Student: The target is replication factor A protein 3 from Galdieria, possibly a single domain of it: MTTVSALPTEKAPFVNGSTIRQYVGKKVFIAGKVISLREGTLLVQTSDQQQLQIFGSRCTVGEGVPILCLVFVSPNGTATEIQTFPAGNNFDLNLYEEVSKFCNGPFASLF

The starting nanobody is: DVQLVESGGGLVQPGGSLRLSCAASESSFSNYAWAWYRQGPGEQRELVAVIFRGDVTSYADSVKGRFTISRDNAKNMVYLLMSNLRPEDTAVYYCNRVGSRPWGQGTQVTVSS

Backbone model:
């Protein structure tokens, strides 16, 4: 019997509100500050100051808290939650935004 | 917040190599992106290299072809292999989880003949 050491971790770029629609049909990370959670629909303010609805969310953190969310990008630019990760108490969305630009420049096709 | 310990810096001659290490205390280490930054004398901290989930990497233009970021998800370690070092690479190097503050102590790299 051959032992499988680990399955590859699926690629997921860091996006912002402006670039997420380039990734329809793919899994991406998006960071944002929680605006509201209503009946499984999470609304966040993204690192580039846009609003994004994330459907199917099991997020439990409160309003105003930064989160990092792995989502599936659907047609029409909507997103469905795969998993939400804590961003940390002192998460700086401007630092995230700098990296998201690194990801979305000439390297976007690598994802 | 993430706790970080950078190491591996030192004094090296131009053209030399160093390998920086970063130990991180993080339960979901493999799902996050990790980055190296540097701050030279009198300069602002700048992004040097990023390793994303799935081990996709990206580099600042000033270090492409000379530096390699990597990680070991089993040990919660991030690395920066620096080759063909130049005096302008002299800086304190910091690692961090992307978006995270505060910064660690960093590790000094000095490239001098």
């Amino acid at each position: 019997m051959t032992t499988v050491s680990a399955l590859p971790t699926e690629k997921a770029p860091f996006v912002n509100g402006s670039t997420i629609r380039q990734y329809v049909g793919k899994k991406v990370f998006i960071a944002g500050k929680v605006i509201s959670l209503r009946e499984g629909t999470l609304l966040v303010q993204t690192s580039d100051q846009q609003q994004l609805q994330i459907f199917g969310s099991r997020c439990t953190v409160g309003e105003g808290v930064p989160i990092l969310c792995l989502v599936f990008v659907s047609p029409n630019g909507t997103a469905t939650e795969i998993q939400t990760f804590p961003a940390g108490n002192n998460f700086d969305l401007n630092l995230y935004e700098e990296v998201s630009k690194f990801c979305n420049g000439p390297f976007a096709s690598l994802f | 917040d993430v706790q970080l310990v950078e190491s591996g810096g030192g004094l090296v001659q131009p053209g030399g190599s160093l390998r920086l290490s970063c130990a991180a205390s993080e339960s979901s280490f493999s799902n996050y992106a990790w980055a190296w930054y540097r701050q030279g004398p009198g300069e602002q901290r700048e992004l040097v290299a990023v390793i994303f989930r799935g081990d996709v990497t990206s580099y600042a233009d000033s270090v492409k072809g000379r530096f390699t970021i990597s990680r070991d998800n089993a040990k919660n370690m991030v690395y920066l292999l620096m080759s063909n070092l130049r005096p302008e690479d002299t800086a304190v190097y910091y690692c961090n989880r992307v978006g995270s503050r505060p910064w660690g102590q960093g590790t000094q790299v000095t490239v001098s003949s």

Tutor: All structures and effects on binding here are informed guesses from structure prediction, not measurements.

Student: Numbering straight along each chain, what does Val98→Ile in the binder's CDR3 do?

Tutor: It comes out far behind in the prediction. Val98 rests against the target's Phe14, Tyr96 and Val99, and the mutant has no reliable pose. Isoleucine adds only a methylene, so the fit may be tight with these neighbours around it. We keep the starting design.

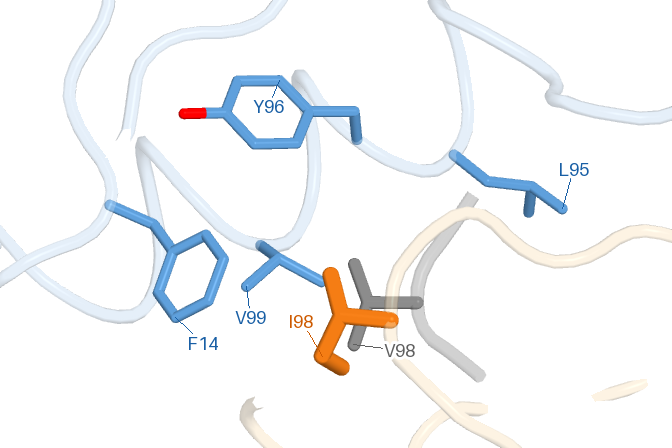
Val98→Ile by the target's Phe14, Tyr96 and Val99, with the old side chain gray, the new one orange and target residues blue. Only one of the repeated predictions is pictured each time, with dashes for its possible hydrogen bonds; the text counts only contacts that most of the models share.

Student: And Phe52→Trp, in CDR2?

Tutor: That is a much poorer predicted binder. Phe52 lies against the target's Phe14, Val99, Cys103 and Phe111. Tryptophan picks up Pro13 but leaves Val99 and Phe111. The binder's Ala60 reaches target Phe102, while its Leu47 loses Glu98 and its Val98 loses Phe14. The larger ring probably unsettles the nearby packing.

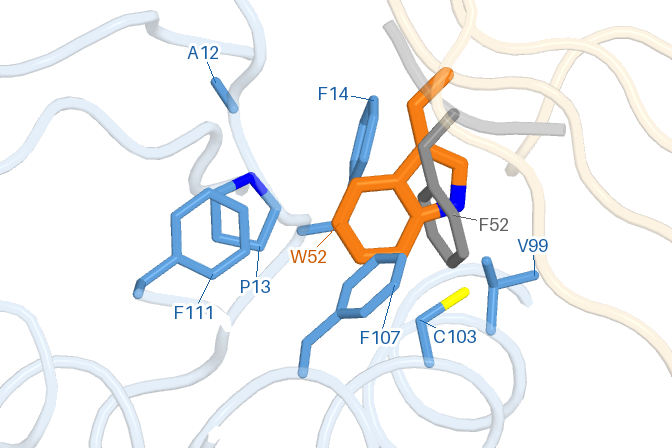
Phe52→Trp among the target's Pro13, Phe14, Val99, Cys103 and Phe111.

Student: What about Ser30→Val in CDR1?

Tutor: This mutant comes out ahead in the prediction. Serine only grazes the target's Thr9, whereas valine settles against it, plausibly because its methyl groups suit threonine's nonpolar side. It becomes the best design so far.

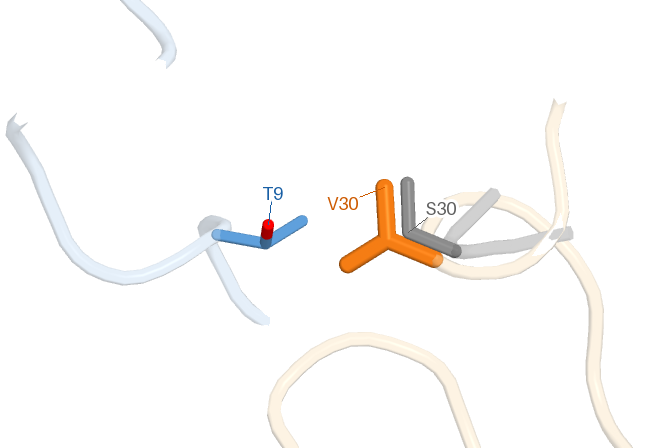
Ser30→Val beside the target's Thr9.

Student: How does Tyr59→Phe in CDR2 compare with that?

Tutor: It is about level in the prediction. Either ring just brushes the target's Phe102, so the hydroxyl seems to contribute little. Tyr59 stays.

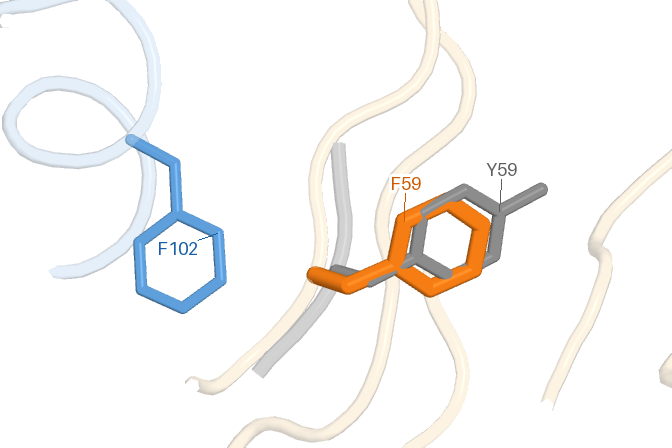
Tyr59→Phe near the target's Phe102.

Student: What happens with Arg53→Lys, also in CDR2?

Tutor: It falls far behind in the prediction. Arg53 lies against the target's Thr9, Ala12 and Phe29 and hydrogen-bonds to the backbone of Glu10. With lysine, the binder cannot be placed with confidence. The charge is unchanged, which suggests that arginine's reach and flat, hydrogen-bonding tip matter here.

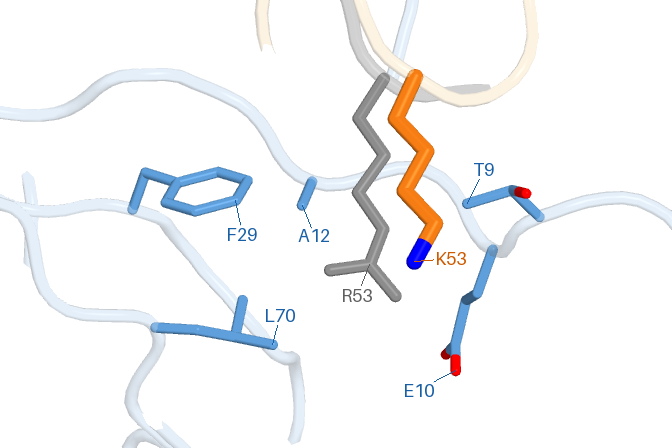
Arg53→Lys laid onto the earlier design's pose, with the target's Thr9, Glu10, Ala12 and Phe29.

Student: And the CDR2 pair Val50→Tyr/Ser58→Met?

Tutor: The result is a far poorer predicted binder, with no dependable pose. Val50 sits against Val99 and Phe102 on a target helix, and Ser58 both touches Phe102 and hydrogen-bonds to its backbone. Two larger side chains may crowd that helix, and methionine lacks serine's hydroxyl, but I cannot separate their effects.

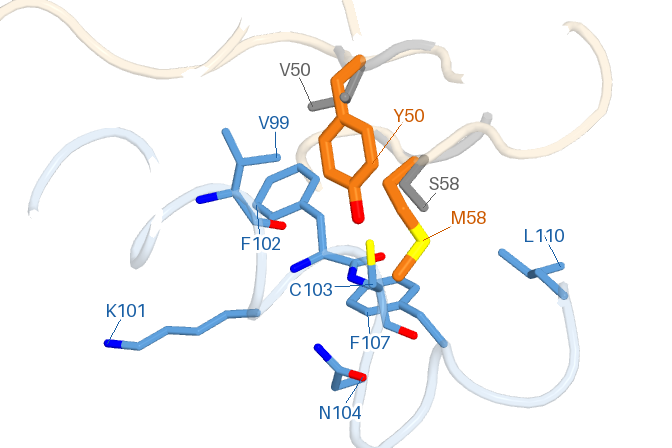
Val50→Tyr/Ser58→Met laid onto the earlier design's pose, near the target's Val99, Phe102 and Cys103.

Student: What does Ser58→Gly/Gly99→Asn do, spanning CDR2 and CDR3?

Tutor: It too comes out far behind in the prediction, with its placement uncertain. Glycine at 58 gives up the side chain that meets target Phe102. The binder's Gly99 makes a backbone-to-backbone hydrogen bond with target Asp92, which might depend on glycine's compactness or flexibility. Either change could be responsible.

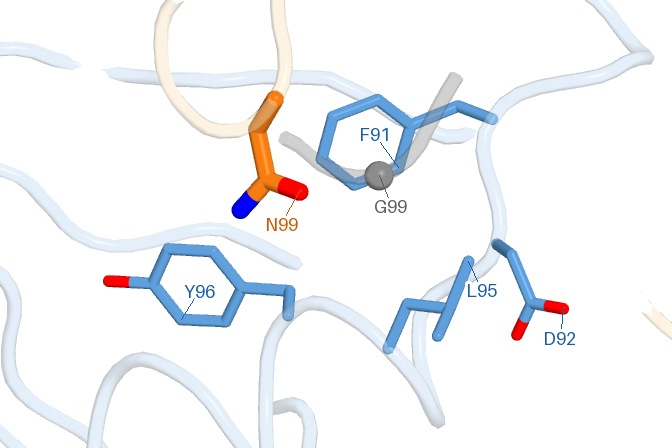
The Gly99→Asn change, with the target's Phe91, Asp92, Leu95 and Tyr96.

Student: How about Ser58→Phe/Val98→Ile?

Tutor: Again a much poorer predicted binder, and no convincing pose emerges. The pair replaces the small hydrogen-bonding residue at target Phe102 and enlarges the one at Phe14, Tyr96 and Val99. Since Ile98 alone was already a large setback, this says little about Phe58.

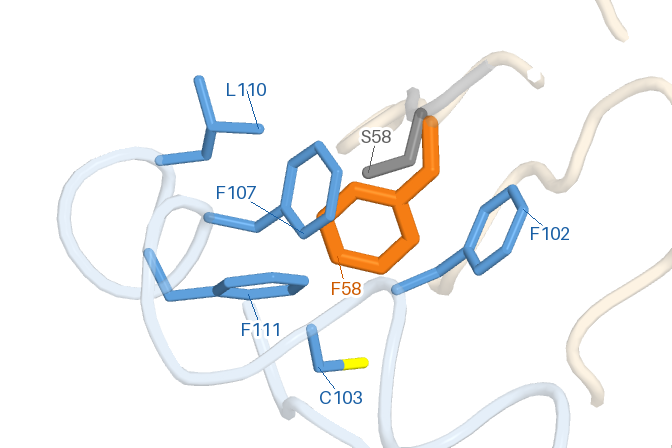
The Ser58→Phe change laid onto the earlier design's pose, by the target's Phe102, Cys103 and Phe107.

Student: And Arg97→Ser in CDR3?

Tutor: The prediction puts it far behind. Arg97 hydrogen-bonds to the backbone of Ala87 in a target loop, and the mutant has no trustworthy pose. Serine is presumably too short to reach that loop.

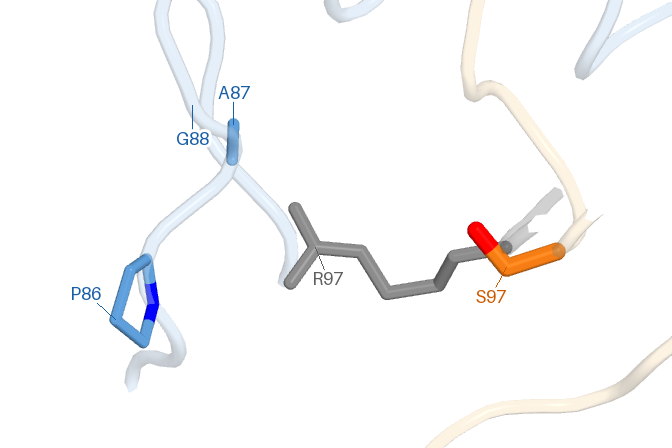
Arg97→Ser near the target's Pro86, Ala87 and Gly88.

Student: What comes of Ser28→Tyr in CDR1?

Tutor: A better predicted binder. Serine hardly reaches the target's Phe85, while tyrosine lies against both Phe85 and Pro86. Aromatic rings pair well with phenylalanine and proline, which likely explains the gain. Tyr28 joins Val30 in the best design so far.

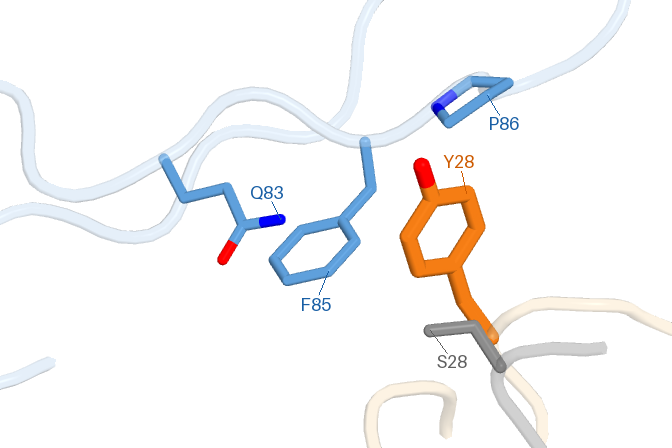
Ser28→Tyr with the target's Gln83, Phe85 and Pro86.

Student: How does Phe52→Arg fare?

Tutor: It comes out behind in the prediction. Arginine keeps the target's Phe14 and Cys103 and adds Pro13, but gives up Val99 and Phe111. The binder's Val30, Val50 and Val98 gain Pro8, Cys103 and Tyr96 respectively, while its Leu47 loses Glu98, Arg53 loses Thr9 and Val98 loses Phe14. Arginine here seems to give up nonpolar packing without a hydrogen bond in return.

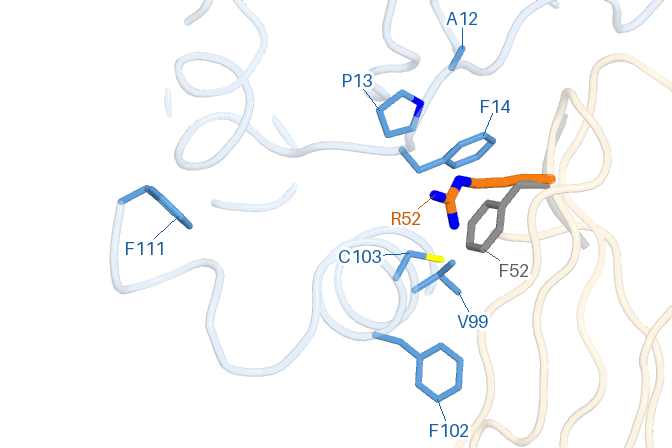
Phe52→Arg among the target's Pro13, Phe14, Val99, Cys103 and Phe111.

Student: And Phe52→Arg/Pro102→Ser, adding a CDR3 change?

Tutor: This is also a poorer predicted binder than the best design so far. Arg52 touches the target's Pro13 and Cys103 but no longer Phe14. The binder's Pro102 had no stable contact, whereas Ser102 hydrogen-bonds to target Asn90, as does the backbone of Arg101. However, Arg101 and the framework's Trp103 both leave target Leu95. The new bonds apparently do not cover the losses.

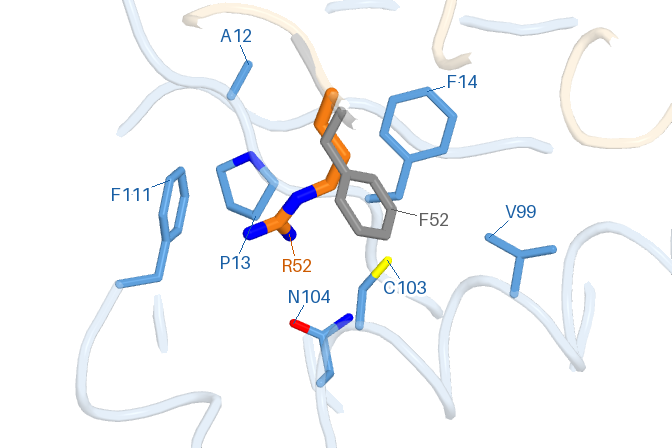
The Phe52→Arg change, with the target's Pro13, Phe14, Val99 and Cys103.

Student: What about Pro102→Ser alone?

Tutor: It roughly ties in the prediction. The same hydrogen bonds to target Asn90 appear, the same packing on Leu95 goes, and the binder's Leu47 loses target Val99. It looks like an even trade of nonpolar contact for polar bonds, so Pro102 stays.

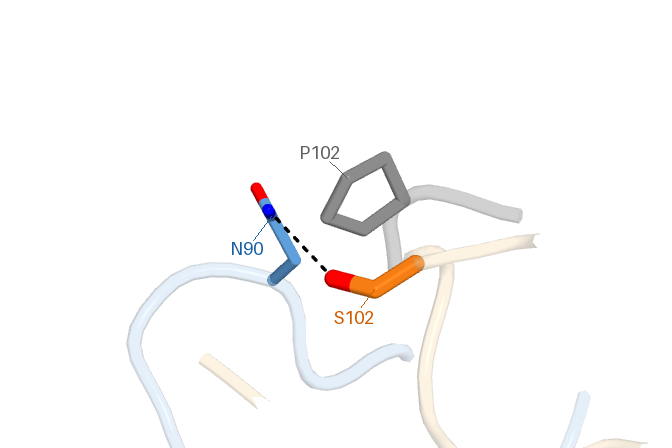
Pro102→Ser beside the target's Asn90.

Student: And Phe52→Arg/Val98→Ile?

Tutor: Together they come out ahead in the prediction. Arg52 now hydrogen-bonds to the backbone of the target's Lys11 and Ala12 and rests on Pro13 and Phe14. Ile98 touches Phe14, Tyr96 and Val99, where Val98 in the best design so far touches only Phe14 and Val99. The binder's Val50 gains Cys103, though Arg53 loses Thr9 and its bond to Glu10. Both changes are carried forward.

Each was a setback alone, although Ile98 alone was tried before Val30 and Tyr28 were present. Positions 52 and 98 both meet target Phe14, so perhaps removing the ring makes room for isoleucine, which supplies packing while arginine turns toward the backbone.

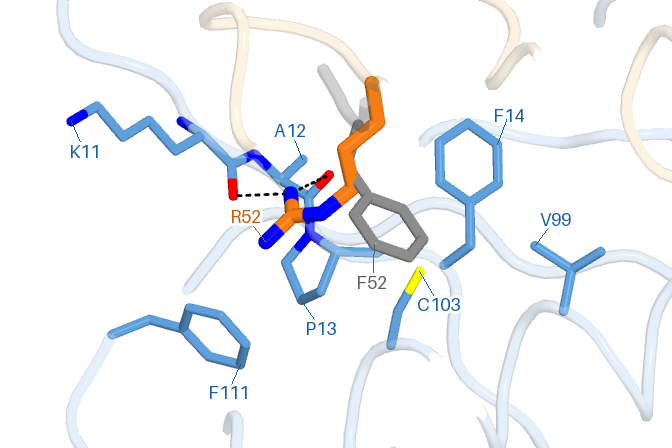
The Phe52→Arg change, with the target's Lys11, Ala12, Pro13 and Phe14.

Student: What does Arg53→Asn/Ser58→Trp do?

Tutor: It is a far poorer predicted binder, with no reliable pose. By now Arg53 only skims the target's Ala6, Glu10, Lys11 and Phe29, while Ser58 sits against Phe102 and Cys103. Tryptophan may be too bulky there, but shortening residue 53 could matter too, and the pair cannot tell us which.

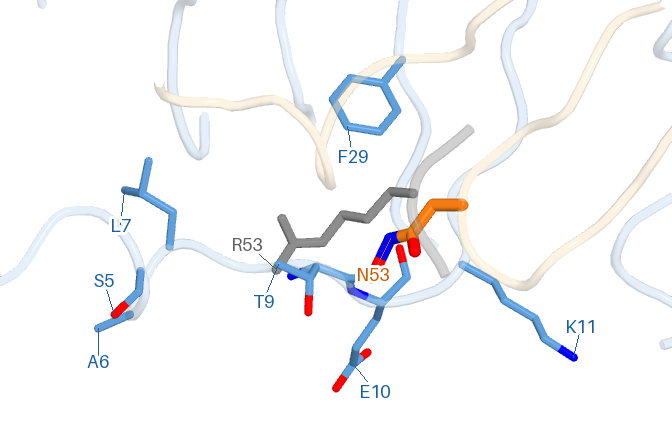
The Arg53→Asn change, with the target's Ala6, Glu10, Lys11 and Phe29.

Student: And Tyr32→Trp in CDR1?

Tutor: That comes out ahead in the prediction. Tyr32 touches the target's Leu68 and Phe85 and hydrogen-bonds to the backbone of Pro86. Tryptophan keeps Leu68 and exchanges the rest for packing on Ala87 and Phe91, while the binder's Asp1 gains contact with Asn90. The broader ring probably fills this nonpolar patch well enough to outweigh the lost bond, and the change is kept.

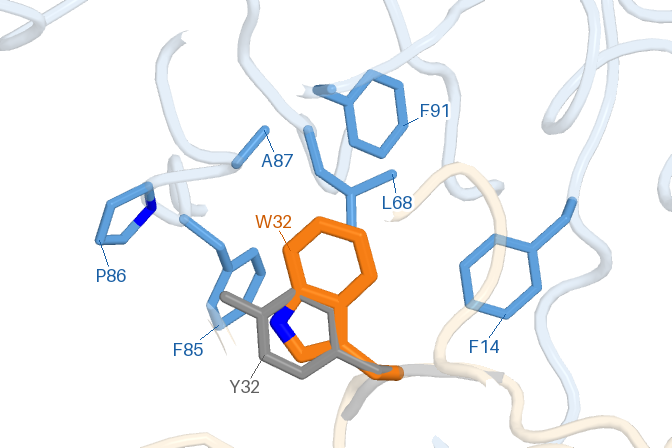
Tyr32→Trp among the target's Leu68, Phe85, Pro86, Ala87 and Phe91.

Student: Which design is best overall?

Tutor: The one with Ser28→Tyr/Ser30→Val/Tyr32→Trp/Phe52→Arg/Val98→Ile. It is a far better predicted binder than the start, and its interface is modelled with confidence.

Its sequence is: DVQLVESGGGLVQPGGSLRLSCAASESYFVNWAWAWYRQGPGEQRELVAVIRRGDVTSYADSVKGRFTISRDNAKNMVYLLMSNLRPEDTAVYYCNRIGSRPWGQGTQVTVSS

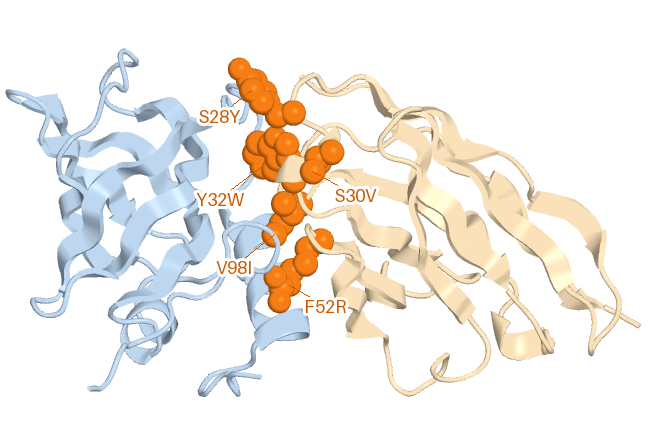
The whole final complex, with the target pale blue, the binder pale orange and the side chains that differ from the start as orange spheres.

Student: So what does this target want from a binder?

Tutor: The predictions favor aromatic rings in CDR1: Tyr28 on the target's Phe85 and Pro86, and Trp32 on Leu68, Ala87 and Phe91. Valine is also favored at 30, though its contact with Thr9 is not a clear part of the final interface.

Around target Phe14, they favor Arg52 and Ile98 as a pair, one bonding to the loop's backbone and the other packing on Phe14, Tyr96 and Val99. The target helix from Leu95 to Cys103 takes mostly nonpolar contact, from the binder's Leu47, Val50, Ala60 and Trp103, along with a small Ser58. Polar anchors complete the site: the binder's Arg97 bonds to Ala87, the backbones of Gly54 and Gly99 bond to Glu10 and Asp92, and Arg101 forms a salt bridge with Asp92.

They argue against tryptophan at 52, lysine at 53, serine at 97, and either Arg52 or Ile98 without the other. Replacing Val50, Ser58 or Gly99 also looks risky, though those were only changed in pairs.